# Editing a helical minibinder against MraZ

The target was the transcriptional regulator MraZ from an unclassified Bacteroidota, possibly a single domain of it.

Target sequence: MHFIGEYEVKVDDKGRVMVPVALRKQLPPDMQDRFVLHRGFENCVAMSPYAVFMKEAERIAKMNDKKKSVREYQRFFVDGAVEITLDSNGRMLIPKHLKEWAGLGREIVIATRLKKIEIWSKEKKQTPTAEDGDKFSDMAEDLFGDEDEDGDN

Starting 69-residue minibinder: SLRALYELMISILDRAIRSRRYASFRPLVERFKASFEDSWRNAPPENAARQFQTYVDGLFDILGEMKAQ

The binder's first and third helices met a hydrophobic stretch of target helix around Phe136, Leu143 and Phe144. Its third helix also crossed strands carrying target Glu6, Glu8 and Arg113, while its second lay against target His2 and Ile4. All structures and binding effects here are model predictions, and experiments might show something different.

## Step 1: Isoleucine 12 to leucine, aspartate 61 to threonine

Binder Ile12 touched target Phe136, Ser137 and Phe144, while Asp61 paired with target Arg113 and touched Leu114. The variant ranked worse than the start. It could not be placed reliably; losing the salt bridge may have mattered, but neither edit was isolated.

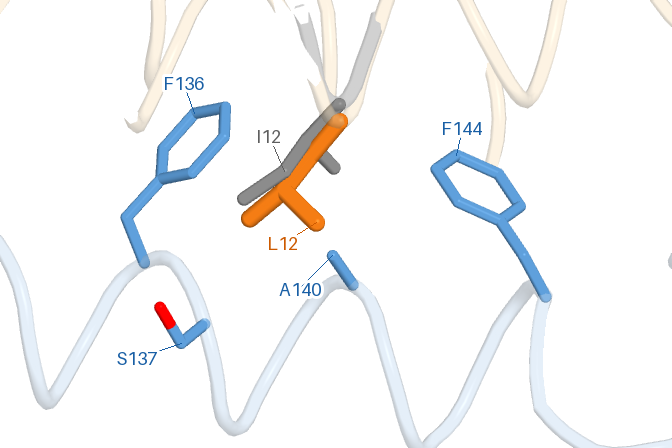
Isoleucine 12 to leucine, with the old side chain gray, the new one orange, and target Phe136, Ser137, Ala140 and Phe144 blue. Throughout, dashed lines are the polar contacts of just the one model drawn; a bond that most other predictions lack is treated as absent in the text.

## Step 2: Tyrosine 22 to lysine, leucine 59 to valine

Binder Tyr22 lay against target Leu143 and Phe144, and Leu59 against target Phe136. The calculation disfavored the pair and left its binding geometry uncertain. Either edit could have reduced coverage of the hydrophobic target helix.

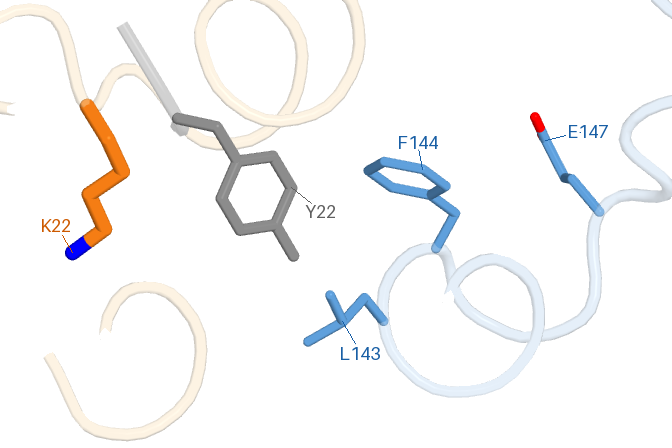
Tyrosine 22 to lysine, beside target Leu143, Phe144 and Glu147.

## Step 3: Valine 29 to alanine, asparagine 47 to aspartate

Binder Val29 had no persistent target contact, and Asn47 hydrogen-bonded to target Glu8. This variant ranked far better and became the running best, carrying both edits forward.

Asp47 formed a salt bridge with target Lys122, perhaps outweighing repulsion from nearby Glu8. Ala29 stayed off the interface but could have altered helix packing. Binder Leu5 and Leu8 also gained contacts while some others disappeared, and neither edit can take sole credit.

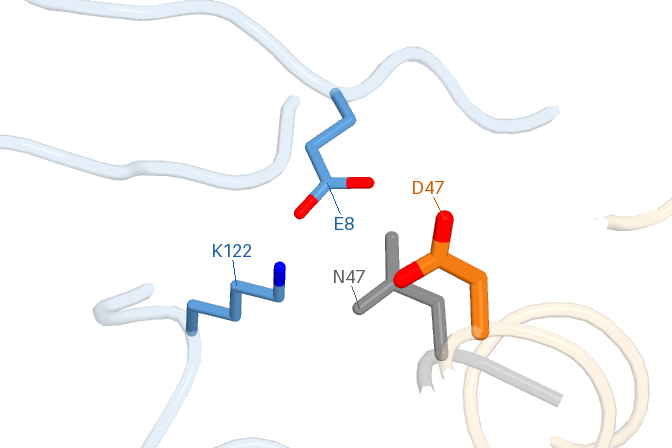
Asparagine 47 to aspartate, with target Glu8 and Lys122.

## Step 4: Isoleucine 12 to methionine

Binder Ile12 now rested on target Phe136 and Ala140. Methionine gave a poorer predicted binder. It kept both partners, but binder Ala16, Ser19 and Leu63 lost target Phe144, suggesting that the longer chain disturbed neighboring packing.

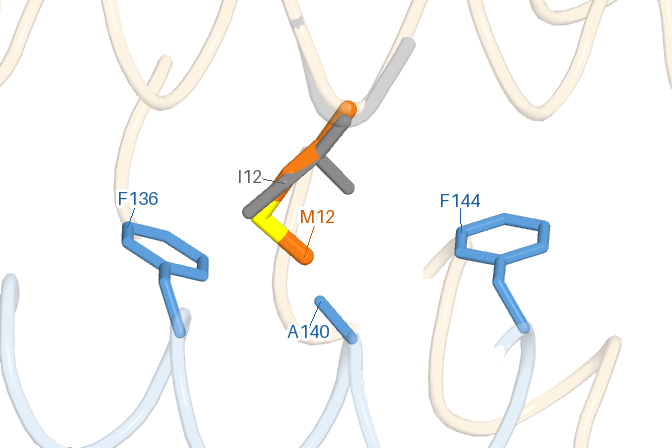
Isoleucine 12 to methionine, near target Phe136, Ala140 and Phe144.

## Step 5: Glutamine 53 to arginine

Binder Gln53 lay along target Gln126, Thr127 and Pro128. The ranking was essentially unchanged, and the edit was not kept. Arginine added a hydrogen bond to the target Thr127 backbone and a salt bridge to Asp132, gains possibly offset by binder Leu63 losing target Phe144.

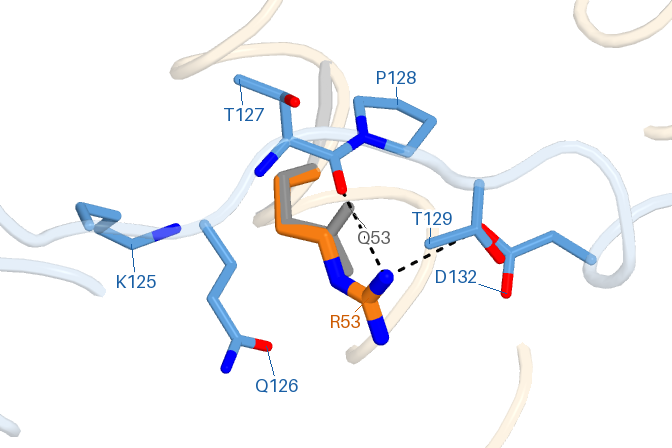
Glutamine 53 to arginine, with target Gln126, Thr127, Pro128 and Asp132.

## Step 6: Tyrosine 22 to phenylalanine, arginine 31 to glutamine

Binder Tyr22 covered target Leu143 and Phe144; Arg31 touched target Ile4 and hydrogen-bonded to the His2 backbone. Together the edits were expected to reduce affinity greatly. No dependable complex emerged to show whether the missing hydroxyl or the shorter, neutral glutamine mattered more.

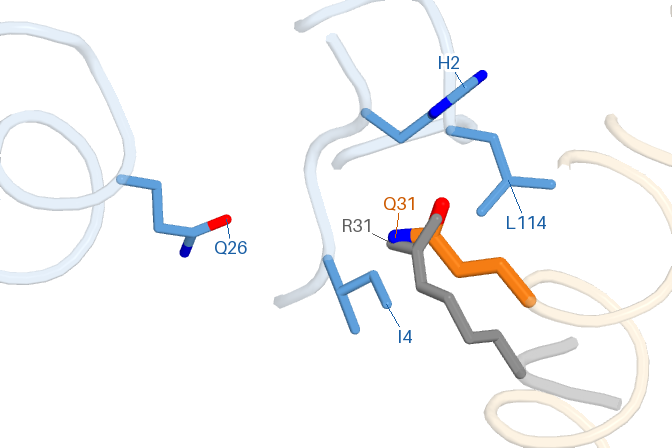
Arginine 31 to glutamine, near target His2, Ile4, Gln26 and Leu114.

## Step 7: Arginine 31 to leucine, glutamine 51 to arginine

Binder Arg31 held target His2 and Ile4, while Gln51 touched target Glu6. The combination ranked worse. Arg51 still touched Glu6 but formed no salt bridge, and Leu31 only grazed Ile4. Leucine's side chain cannot replace arginine's hydrogen bond, a plausible contributor.

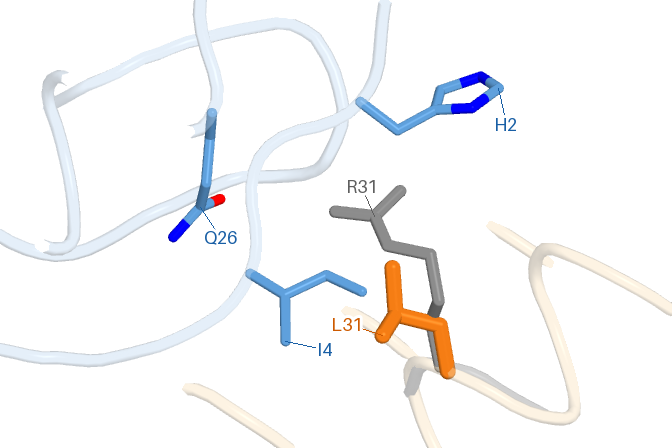
Arginine 31 to leucine, beside target His2, Ile4 and Gln26.

## Step 8: Isoleucine 12 to histidine

Binder Ile12 sat against target Phe136 and Ala140. Histidine was strongly disfavored by the calculation. It added a hydrogen bond to target Ser137, but binder Leu5 and Leu8 lost their contacts with the target helix. A polar ring probably fitted this spot less well than compact isoleucine.

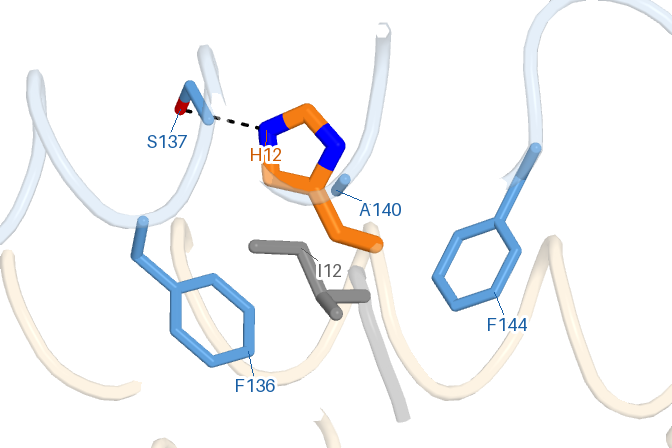
Isoleucine 12 to histidine, among target Phe136, Ser137, Ala140 and Phe144.

## Step 9: Leucine 2 to proline

Binder Leu2 touched target Pro128. The variant ranked far worse. Proline made no lasting target contact and may have altered the start of the first helix, though the contacts alone hardly explain so large a drop.

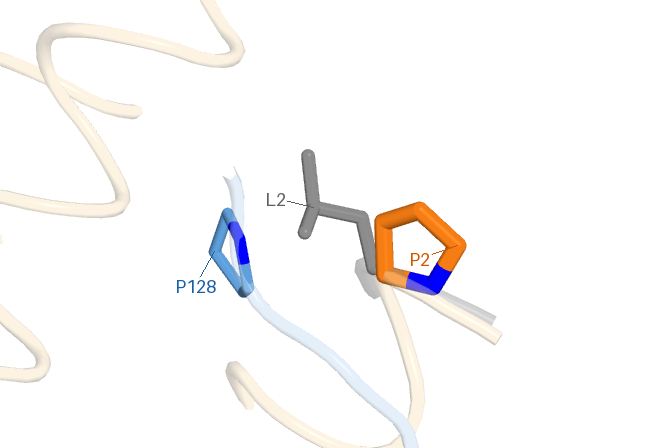
Leucine 2 to proline, with target Pro128.

## Step 10: Glycine 58 to isoleucine

Binder Gly58 only brushed target Leu114. Predicted affinity stayed about level, so glycine remained. Isoleucine reached target Ile4 and Thr112, suggesting that there was room here but little reward for filling it.

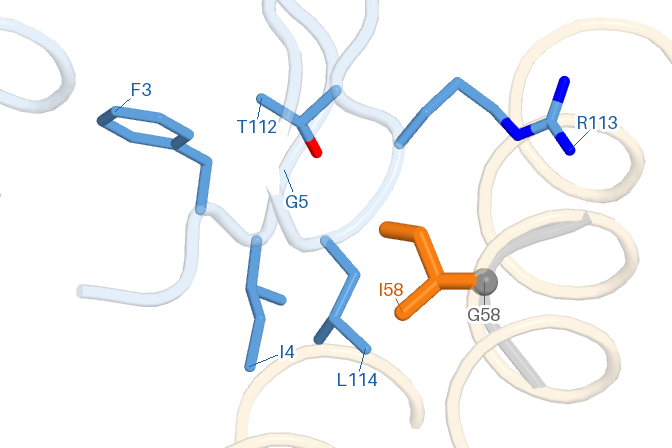
Glycine 58 to isoleucine, near target Ile4, Thr112 and Leu114.

## Step 11: Arginine 50 to tyrosine

Binder Arg50 formed salt bridges with target Glu6 and Glu8 and lay against Val109, Lys122 and Lys125. The edit was expected to reduce affinity. Tyrosine retained only the lysine contacts, and losing the positive charge beside the glutamates was the likely cost.

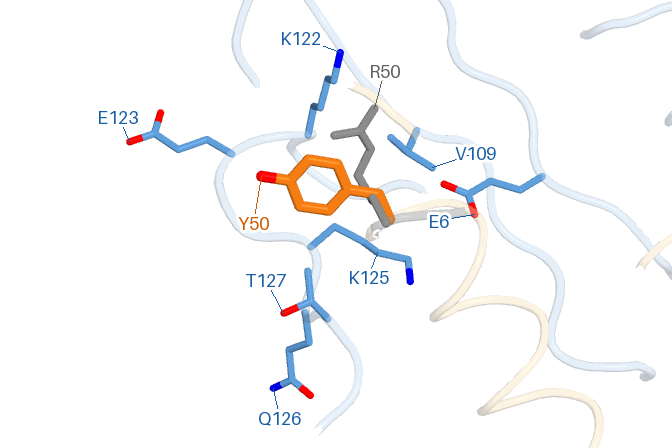
Arginine 50 to tyrosine, with target Glu6, Val109, Lys122 and Lys125.

## Step 12: Arginine 15 to proline

Binder Arg15 contacted target Phe144 and Glu149. The result was a much poorer predicted binder. Proline held neither partner, and binder Ser19 also lost Phe144. Lacking a backbone amide hydrogen, proline probably disrupted the first helix.

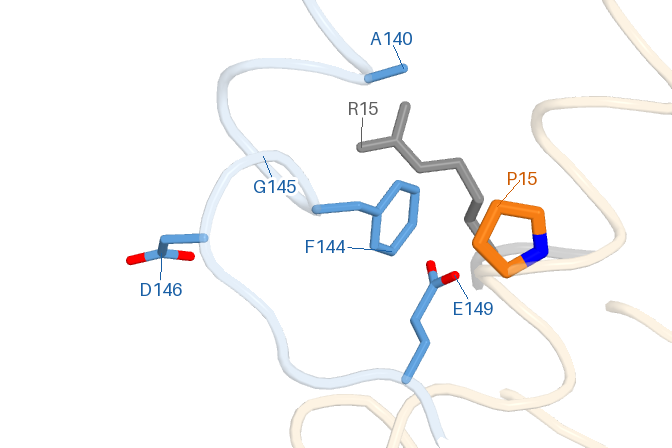
Arginine 15 to proline, near target Phe144, Asp146 and Glu149.

## Step 13: Phenylalanine 52 to histidine, leucine 59 to valine

Binder Phe52 rested on target Pro128, and Leu59 on target Phe136. The pair ranked worse. Both replacements kept those partners, but among other shifts binder Leu63 lost Phe136. Greater polarity at 52 or a smaller side chain at 59 may have loosened the packing.

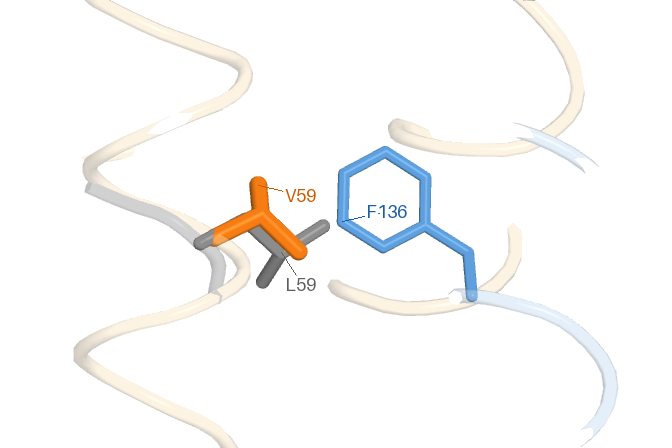
Leucine 59 to valine, beside target Phe136.

## Step 14: Alanine 16 to leucine, isoleucine 62 to lysine

Binder Ala16 touched target Phe144, and Ile62 touched target Leu114. The calculation heavily disfavored this variant and found no trustworthy placement for it. Crowding at Phe144 and a charge against Leu114 were both possible causes.

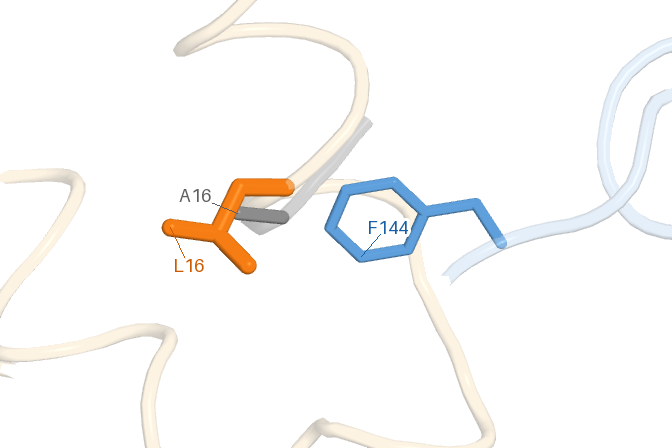
Alanine 16 to leucine near target Phe144, with the variant overlaid on the earlier design's pose.

## Step 15: Leucine 28 to glutamate, alanine 49 to glutamine

Binder Leu28 met target His2 and Leu114, while Ala49 met target Thr127. These edits ranked far worse. The bound arrangement was unclear, so a penalty for putting a carboxylate against Leu114 is only a guess.

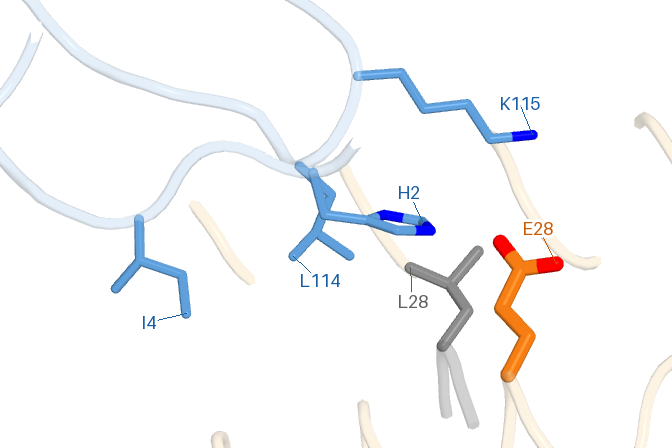
Leucine 28 to glutamate, with target His2, Ile4, Leu114 and Lys115.

## Step 16: Serine 19 to glutamate, alanine 49 to valine

Binder Ser19 contacted target Phe144, and Ala49 contacted target Thr127. This gave a poorer predicted binder. Both contacts survived, but binder Ala16 and Leu63 lost Phe144, hinting that added bulk or charge had shifted the fit.

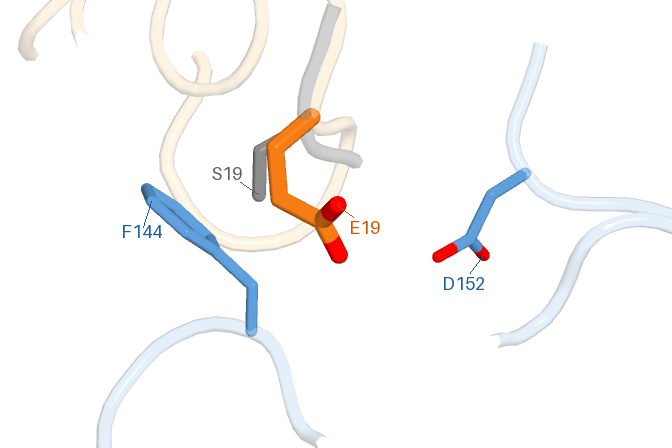
Serine 19 to glutamate, with target Phe144 and Asp152.

## Step 17: Phenylalanine 52 to methionine

Binder Phe52 lay against target Pro128. The edit was expected to enhance affinity and joined the running best.

Methionine kept that contact, while binder Leu5 replaced Leu2 on Pro128 and left target Asp132. Binder Arg15 gained a salt bridge to target Asp148. Similar shifts had occurred in steps that brought no improvement, so the benefit may have come from a flexible, nonpolar chain fitting the proline better.

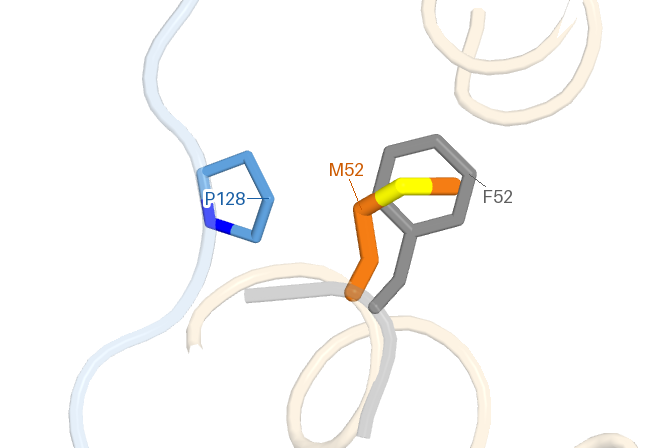
Phenylalanine 52 to methionine, beside target Pro128.

## Step 18: Arginine 50 to tyrosine

In the new running best, binder Arg50 still bridged target Glu6 and Glu8, and its backbone hydrogen-bonded to target Lys125. This time tyrosine ranked far worse. It packed broadly and hydrogen-bonded to Glu8, but the salt bridges and backbone bond vanished. Neutral contacts apparently could not replace charge pairing.

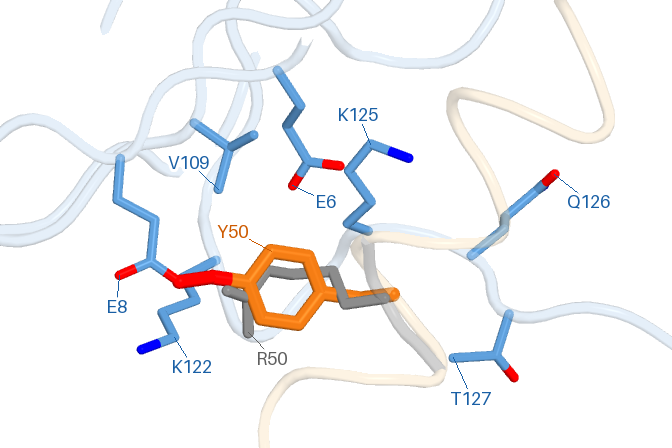
Arginine 50 to tyrosine, among target Glu6, Glu8, Val109, Lys122 and Lys125.

## Step 19: Threonine 54 to serine

Binder Thr54 hydrogen-bonded to target Glu6 and Lys125. Serine was disfavored by the calculation. It preserved both bonds, yet binder Arg50 lost its salt bridge to target Glu6, its Val109 contact and its backbone bond to Lys125. Threonine's methyl group may have helped organize this network.

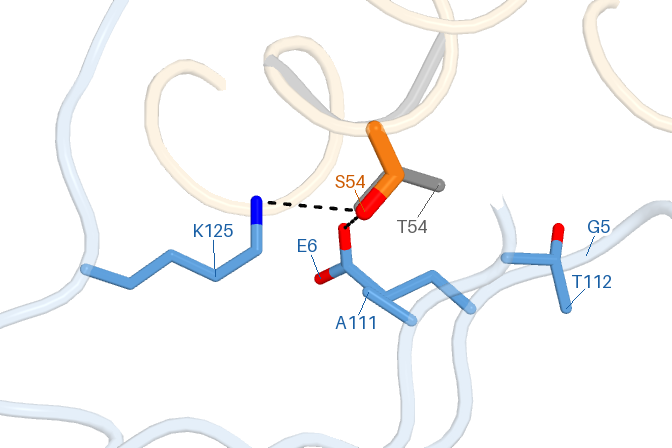
Threonine 54 to serine, near target Glu6, Ala111, Thr112 and Lys125.

## The final design and what the target wants

The best design came from step 17 and ranked far better than the start, with a confidently predicted interface. It combined valine 29 to alanine, asparagine 47 to aspartate and phenylalanine 52 to methionine.

Final sequence: SLRALYELMISILDRAIRSRRYASFRPLAERFKASFEDSWRNAPPEDAARQMQTYVDGLFDILGEMKAQ

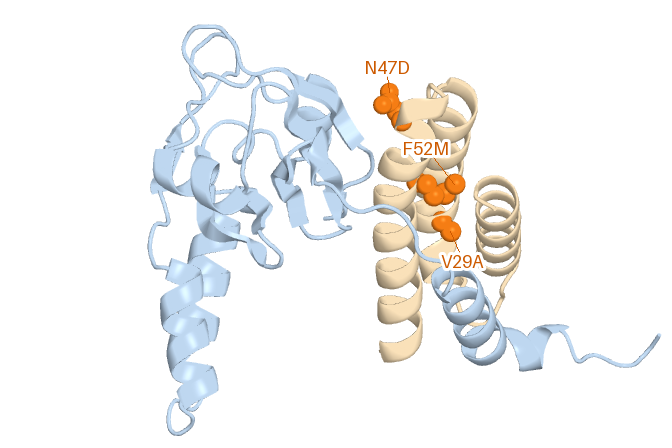
The final complex, with the target pale blue, the binder pale orange and side chains that differ from the start as orange spheres.

The predictions favor a closely fitted nonpolar surface over target Phe136, Leu143 and Phe144, supplied by binder residues including Ile12, Ala16, Tyr22, Leu59, Phe60 and Leu63. Isoleucine was preferred to methionine or histidine at binder position 12, whereas methionine was preferred to phenylalanine at 52, against target Pro128.

At target Glu6 and Glu8, they favor a positively charged binder Arg50 supported by Thr54. Binder Asp47, facing target Lys122, was favored together with Ala29. Paired edits also suggest, less firmly, keeping binder Arg31 at the target His2 backbone, Asp61 opposite target Arg113, and hydrophobic Leu28 and Ile62 against target Leu114.

The predictions argue against proline at binder positions 2 and 15, against trading the charge at 50 for an aromatic ring and, more tentatively, against charges on the hydrophobic patches. Extra contacts at binder positions 53 and 58 brought no computed gain, so an edit is best judged by what happens across the whole interface.